# Varying a minibinder against a molybdopterin synthase sulfur carrier subunit

Our target is the molybdopterin synthase sulfur carrier subunit from Gammaproteobacteria.

Target sequence: MIRVFLPSQLDDYTDRVRELEMELSAEEGKLLVLADVIAELERRYKGVAFRIVDEHGNIRRHIAMFVGDTMVRTLDAPLTGNSRVQIVGALSGG

Starting minibinder: GISRRRARVLRRFLRILLRDLPQFGRIIRSLSRRFARAERRSPRARQRVFRKILPILEFVNEQAPDLFADEIRQLQ

A model of the two together, with the target as the first chain:
């Protein structure tokens, strides 16, 4: 189970869910990546991905994402089925 | 490795960040424990934890340049 922690800026999209779990598996021979978590978030909460990632796939400037305690800069960052993902907003409104 | 002075600046940064930007709280508490442990082990252990903290400092500096200006200057 991947645990995901969400910033308060997303409350209106998630009905105030700030911590959730996902069961994700990669296709044979591939790694799970942060993009897979973002896609699942969008599947569960329509519109949420655009609040944290732009149309080019870049993490927005006011958003920080972590796998474990490591800040990651791209959605290609690898993770495992037991990873913790934390999404943090720096600006007010979050 | 990092110097003792730089280590003190980083510890102060982490305390201020936890106080003023609590949305980072889980991450900062984790890294603070690791940094404290690394300080007594080796220069390499300290450097590894420093490399995890530095991106956070850079991110916060982009968002609020005046907030940690003195700390940034002291780490350069």
């Amino acid at each position: 189970m991947i645990r995901v922690f969400l910033p308060s800026q997303l409350d209106d999209y998630t009905d105030r869910v700030r911590e959730l779990e996902m069961e994700l598996s990669a296709e044979e021979g591939k790694l799970l990546v942060l993009a897979d978590v973002i896609a699942e978030l969008e599947r569960r909460y329509k519109g949420v991905a655009f609040r944290i990632v732009d149309e080019h796939g870049n993490i927005r400037r006011h958003i920080a994402m972590f796998v474990g305690d490591t800040m990651v800069r791209t959605l290609d960052a690898p993770l495992t089925g037991n990873s913790r993902v934390q999404i943090v907003g720096a600006l007010s409104g979050g | 490795g990092i110097s003792r002075r730089r280590a003190r600046v980083l510890r102060r940064f982490l305390r201020i960040l936890l106080r003023d930007l609590p949305q980072f709280g889980r991450i900062i508490r984790s890294l603070s424990r690791r940094f404290a442990r690394a300080e007594r082990r080796s220069p390499r252990a300290r450097q590894r934890v420093f490399r995890k903290i530095l991106p956070i400092l850079e991110f916060v500096n982009e968002q609020a340049p005046d907030l940690f200006a003195d700390e940034i200057r002291q780490l350069q």

Every structure and outcome here comes from computation, and none has been checked in the laboratory.

## p.Phe24Tyr

We begin in the binder's second helix with p.Phe24Tyr, and predicted affinity decreases. Phe24 rests against the target's Phe66 and Val88. Tyrosine keeps only Val88, although binder Leu21 now reaches target Leu91. The added hydroxyl probably suits this nonpolar patch poorly, and we keep phenylalanine.

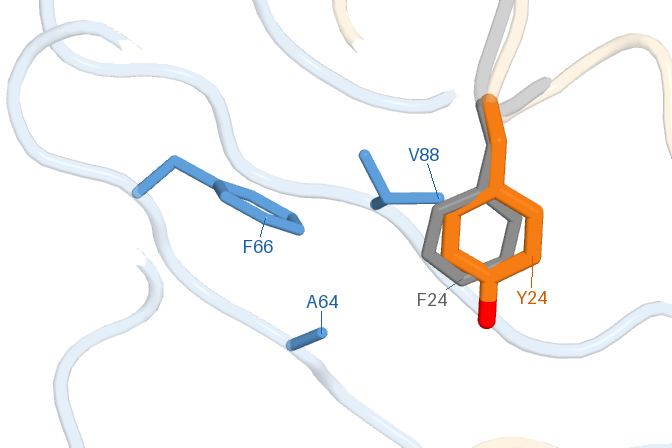
Here is p.Phe24Tyr, with the old side chain gray, the new one orange, and target Ala64, Phe66 and Val88 blue. Each close-up shows one of several predicted models, with close polar atoms joined by dashes; only those that persist from model to model count as bonds in the text.

## p.Ile27Thr

One turn along, p.Ile27Thr is predicted to be damaging. Isoleucine lies against target Phe66 and Gln86, whereas the smaller, more polar threonine touches Phe66 and Asp69. The binder's Arg26 also loses Gln86, and its Ser30 stops hydrogen bonding to Asp69, so the disturbance seems to spread. Ile27 stays.

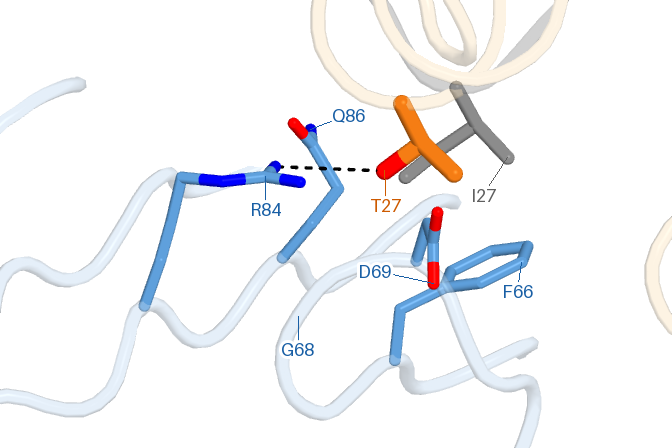
The mutation p.Ile27Thr beside target Phe66, Gly68, Asp69, Arg84 and Gln86.

## p.Arg34Tyr

With p.Arg34Tyr, further down helix 2, the predicted effect is negative. Arginine forms a salt bridge with target Asp69. Tyrosine finds no lasting partner, and binder Ser30 loses its hydrogen bond to that aspartate. Positive charge appears useful here, and we retain it.

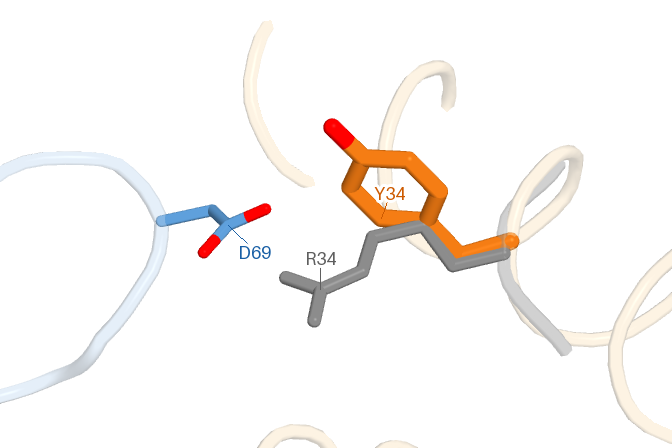
A view of p.Arg34Tyr with target Asp69.

## p.Ile27Phe

The p.Ile27Phe mutant is predicted to bind much worse. The ring keeps isoleucine's target partners, Phe66 and Gln86, and adds Gly68 and Asp69, but binder Ser30 no longer bonds to Asp69. Touching more of the target may simply mean crowding it. We leave this mutant behind.

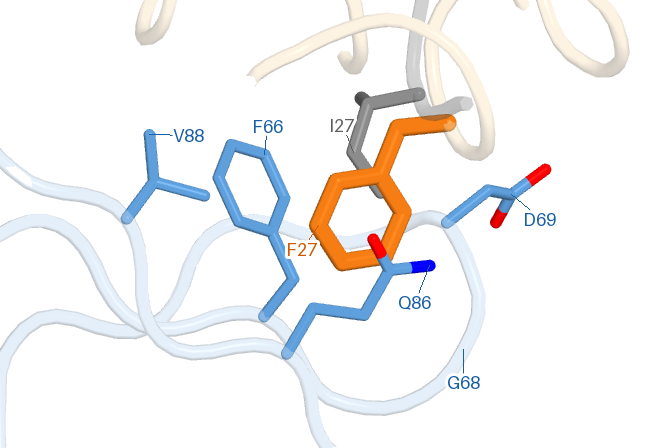
Target Phe66, Gly68, Asp69, Gln86 and Val88 around p.Ile27Phe.

## p.Ala64Tyr

In the binder loop after helix 3, p.Ala64Tyr is predicted to be advantageous. Alanine has no stable contact with the target, while tyrosine grazes its Ala90 and Leu91. The larger side chain may extend the interface onto this nonpolar surface, though the contact is faint. This becomes the best design so far.

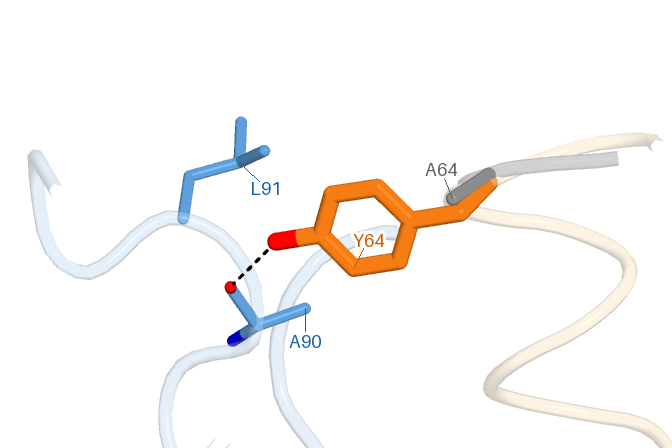
The mutation p.Ala64Tyr near target Ala90 and Leu91.

## p.Leu31Arg

On that background we try p.Leu31Arg in helix 2, and predicted affinity decreases sharply. Both side chains touch target Asp69, and arginine even hydrogen bonds to its backbone. However, binder Phe24 loses target Phe66, and binder Arg26 loses target Gln86. Accommodating arginine apparently unsettles the helix's packing, so Leu31 remains.

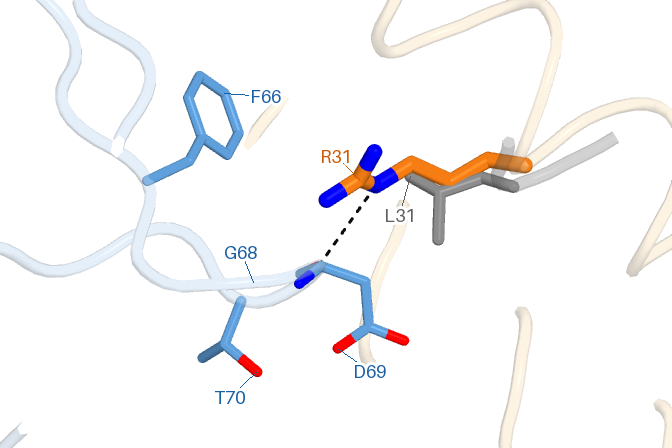
A view of p.Leu31Arg with target Phe66, Gly68, Asp69 and Thr70.

## p.Ile27Leu

The predicted effect of p.Ile27Leu is negative. Leucine holds on to target Phe66 but trades Gln86 for Asp69, while the binder's Phe24 and Arg26 part from Phe66 and Gln86, respectively. Since leucine and isoleucine are isomers, the position of the branch probably matters. We keep isoleucine.

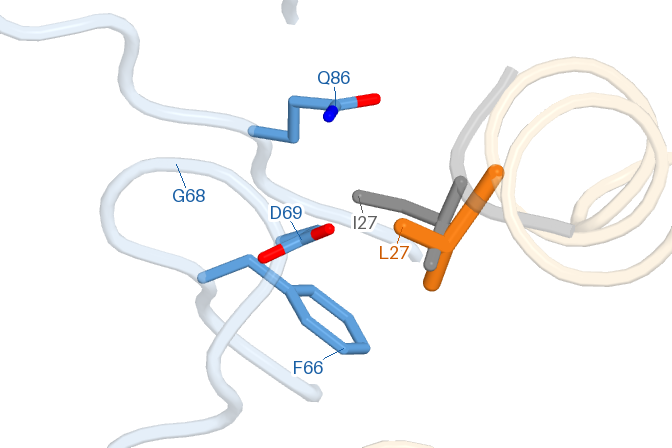
Target Phe66, Gly68, Asp69 and Gln86 around p.Ile27Leu.

## p.Lys52Leu

Moving to helix 3, we make p.Lys52Leu, and predicted affinity increases. Lysine offers a salt bridge to target Asp69 and a hydrogen bond to Thr70; leucine just leans on Thr70. Those polar bonds may not repay the cost of taking lysine out of water, particularly with binder Arg34 already serving Asp69. Leu52 joins Tyr64 in the best design so far.

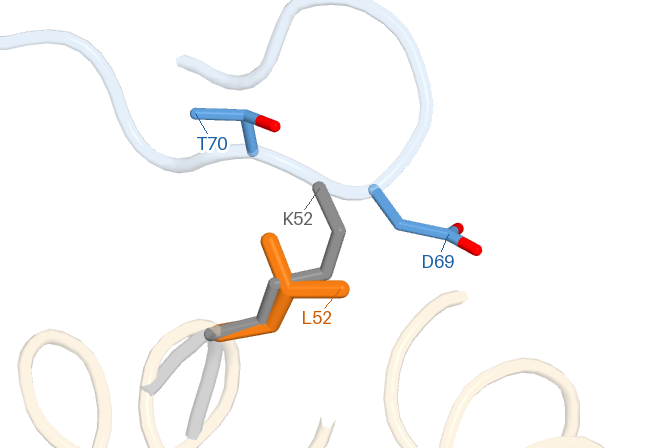
The mutation p.Lys52Leu beside target Asp69 and Thr70.

## p.Phe59Ile

Also in helix 3, p.Phe59Ile is predicted to be severely damaging. Phenylalanine spreads across target His62, Ile63, Ala64 and Met71. With isoleucine, the binder cannot be placed reliably at all, which suggests that this surface needs the broad, flat ring. Phe59 stays.

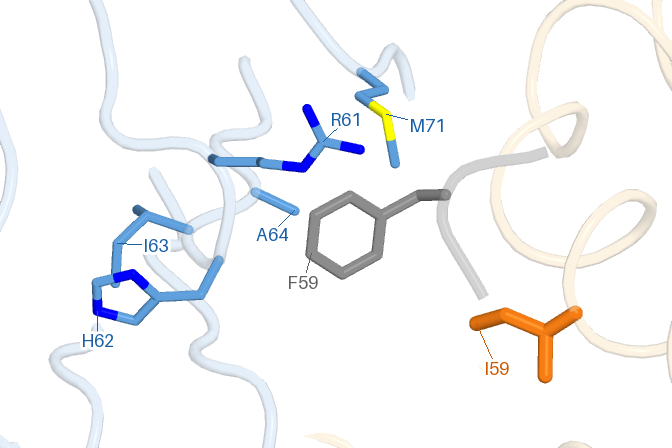
The p.Phe59Ile mutant laid onto the earlier design's pose, with target Arg61, His62, Ile63, Ala64 and Met71.

## p.Gln63Leu

At the end of that helix, p.Gln63Leu is predicted to be tolerated, with essentially no change. Glutamine hydrogen bonds to the backbone of target Arg61 and touches Ala90; leucine only brushes Arg61, His62 and Ala90. Elsewhere, binder Phe24 gains target Ala64 while binder Ile56 loses target Met71. These shifts may cancel out, and we keep Gln63.

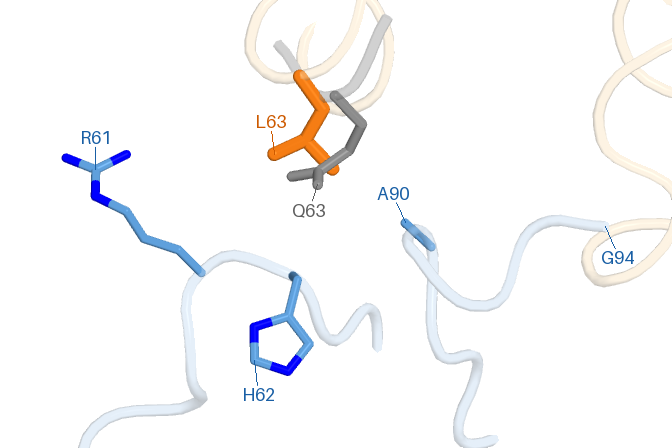
A view of p.Gln63Leu with target Arg61, His62, Ala90 and Gly94.

## p.Ile27Tyr, p.Phe59Tyr and p.Tyr64Gln

Together, p.Ile27Tyr, p.Phe59Tyr and p.Tyr64Gln have a strongly negative predicted effect. Beforehand, the binder's Ile27 and Phe59 make their usual contacts, and its Tyr64 bonds to the backbone of target Leu91 and touches Gly94. Afterwards, no dependable arrangement of the complex emerges. We cannot single out a culprit, and we drop all three.

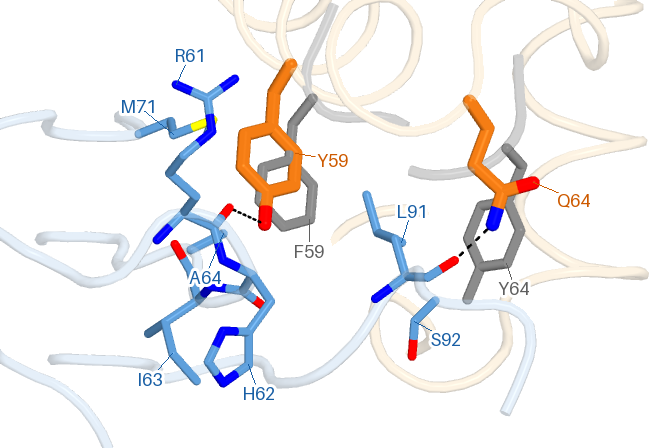
The mutations p.Phe59Tyr and p.Tyr64Gln with target Arg61, His62, Ile63, Ala64, Met71, Leu91 and Ser92.

## p.Ile27Val, p.Leu52Gln and p.Tyr64Glu

A mutant carrying p.Ile27Val, p.Leu52Gln and p.Tyr64Glu is predicted to bind worse. Valine preserves the contacts with target Phe66 and Gln86, and glutamine replaces packing against Thr70 with a hydrogen bond. Glutamate merely skims target Leu91, losing tyrosine's backbone bond and its Gly94 contact. Reduced nonpolar surface could be the shared problem, but the effects are inseparable. None is kept.

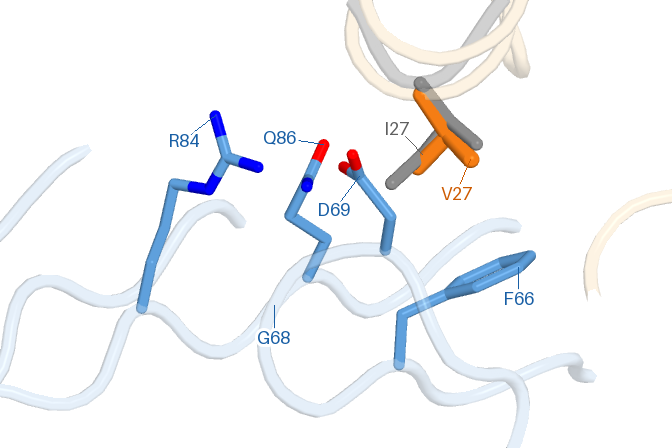
Target Phe66, Gly68, Asp69, Arg84 and Gln86 around p.Ile27Val.

## p.Arg46Ala

For p.Arg46Ala, in helix 3, the predicted effect is positive. Neither residue consistently touches the target. Binder Ile27 shifts from target Gln86 to Asp69, and the binder's Phe24 and Leu52 lose target Phe66 and Thr70, respectively. These contacts do not explain the gain, but we carry Ala46 forward.

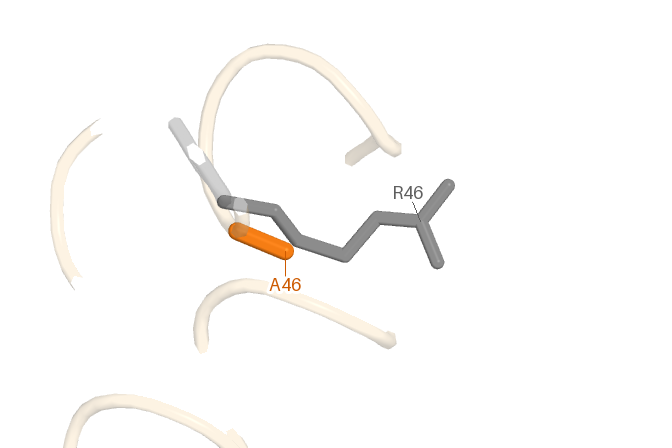
The mutation p.Arg46Ala, with no target residue near enough to draw.

## p.Arg26Trp

Back in helix 2, p.Arg26Trp greatly decreases predicted affinity. Arginine lies along target Phe5 and Gln86, close to the like charge of Arg84. Tryptophan removes that repulsion but touches only Arg84, and binder Gln23 loses its hydrogen bond to the backbone of target Gly89. Although neighbours regain some packing, the slender arginine seems to fit better, and it stays.

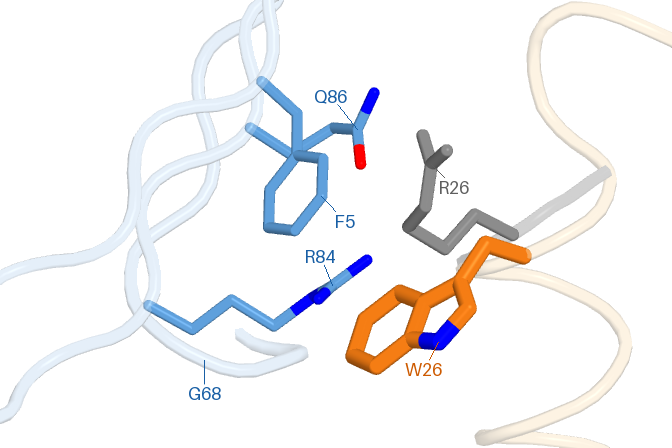
A view of p.Arg26Trp with target Phe5, Gly68, Arg84 and Gln86.

## p.Phe59Ala

The p.Phe59Ala mutant is predicted to bind far worse. A methyl group replaces the ring covering target His62, Ile63, Ala64, Met71 and Ala90, and the binder's position becomes uncertain. Taken with the isoleucine result, this points to Phe59 as an anchor, which we retain.

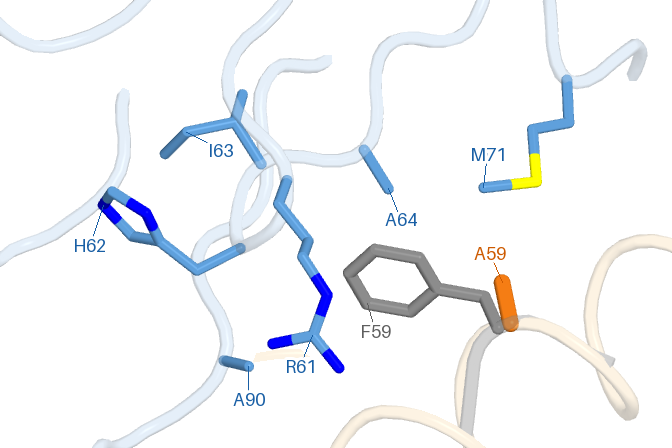
The p.Phe59Ala mutant overlaid on the earlier design's pose, with target Arg61, His62, Ile63, Ala64, Met71 and Ala90.

## p.Ile27Met

With p.Ile27Met, predicted affinity decreases. Methionine keeps isoleucine's current target partners, Phe66 and Asp69, and adds Gln86. Yet binder Gln23 loses its bond to target Gly89, and binder Tyr64 leaves target Ala90. A long, flexible chain may seat the helix less precisely than compact isoleucine, so we keep Ile27.

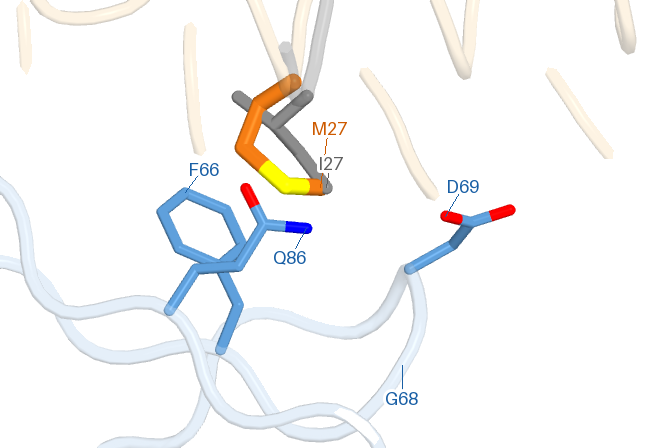
The mutation p.Ile27Met beside target Phe66, Gly68, Asp69 and Gln86.

## p.Leu10Thr, p.Ile28Val and p.Phe68Ile

Combining p.Leu10Thr, p.Ile28Val and p.Phe68Ile, in helices 1, 2 and 4, is predicted to be advantageous. None of these positions holds a target contact before or after. Still, binder Ile27 returns from target Asp69 to Gln86, while the binder's Leu52 and Ile56 regain target Thr70 and Met71, respectively. The helices may settle differently, though no single mutation can take the credit. All three enter the best design so far.

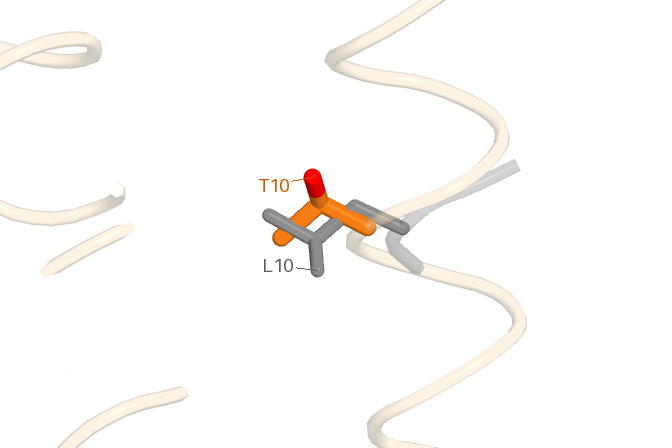
The mutation p.Leu10Thr, too far from the target for any of its residues to appear.

## p.Ser30Lys, p.Leu31Asn and p.Gln63Asp

The combination of p.Ser30Lys, p.Leu31Asn and p.Gln63Asp is predicted to be highly damaging. At target Asp69, lysine replaces serine's hydrogen bond with packing, and asparagine replaces leucine's packing with a backbone bond. Aspartate swaps glutamine's backbone bond to target Arg61 for a salt bridge, and bonds to His62. Meanwhile, binder Arg26 loses target Phe5 and Gln86, and binder Ile27 also loses Gln86. Lost packing may outweigh the new polar bonds, and we discard the set.

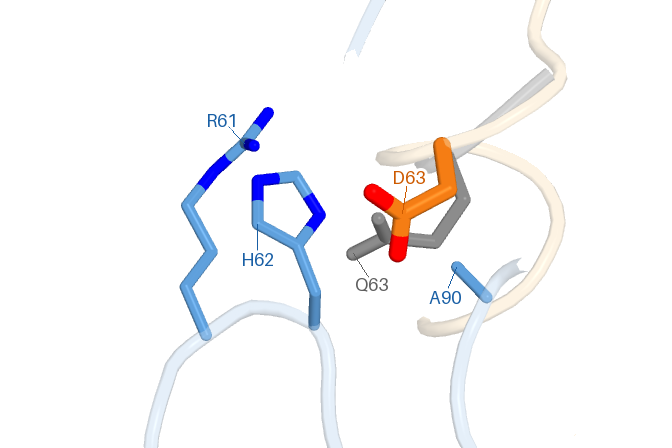
A view of p.Gln63Asp with target Arg61, His62 and Ala90.

## p.Glu62Asn

In helix 3, p.Glu62Asn leaves predicted affinity about unchanged. Glutamate rests against target Arg61 and forms a salt bridge with it, whereas asparagine makes no persistent contact. The bridge apparently contributes little, perhaps because water competes for both charges. With nothing gained, Glu62 stays.

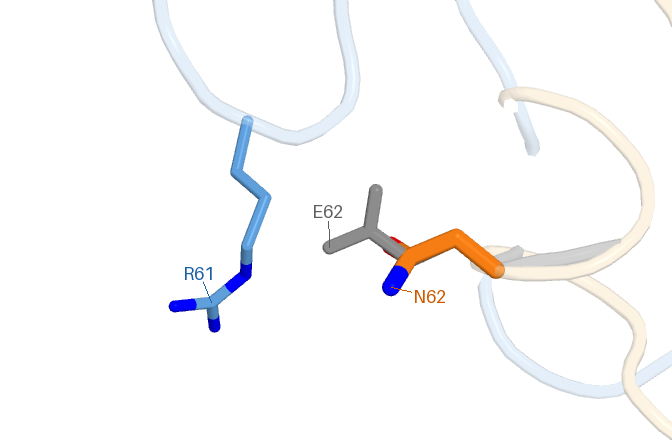
The mutation p.Glu62Asn beside target Arg61.

## What this target wants from a binder

The best design overall carries p.Leu10Thr, p.Ile28Val, p.Arg46Ala, p.Lys52Leu, p.Ala64Tyr and p.Phe68Ile. It is predicted to bind far better than the start, with a confidently modelled interface.

Final sequence: GISRRRARVTRRFLRILLRDLPQFGRIVRSLSRRFARAERRSPRAAQRVFRLILPILEFVNEQYPDLIADEIRQLQ

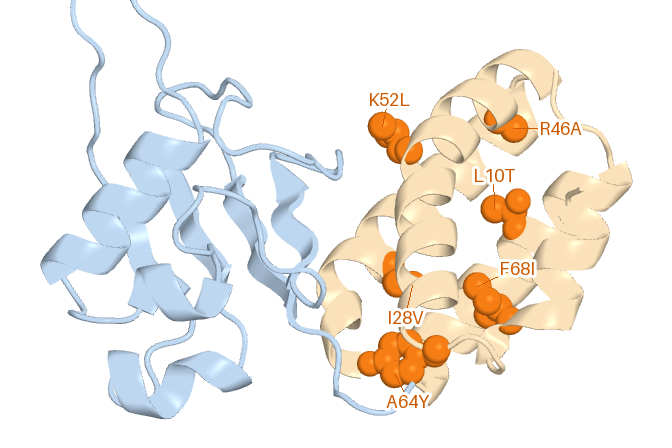
The whole final complex, with the target pale blue, the binder pale orange, and side chains that differ from the start as orange spheres.

The predictions favor a hydrophobic centre built from the binder's second and third helices. Phe59 covers target His62, Ile63, Ala64 and Met71, Phe24 meets target Phe66 and Val88, and Ile27 fits against target Phe66 and Gln86. Shape seems crucial at binder position 27, where isoleucine outperforms threonine, leucine, methionine and phenylalanine.

Around that centre, they favor binder Arg26 along target Phe5 and Gln86, with binder Leu31 and a positively charged Arg34 facing target Asp69. They also prefer leucine at binder position 52, against target Thr70, and tyrosine at 64, reaching target Ala90 and Leu91. Binder positions 62 and 63 tolerate the single mutations tried, and changes away from the interface can help.

What the predictions disfavor in the binder is removing the ring at 59, adding a hydroxyl at 24, placing bulky aromatics at 26 or 27, or introducing new polar bonds around 31 at the expense of the packing along helix 2.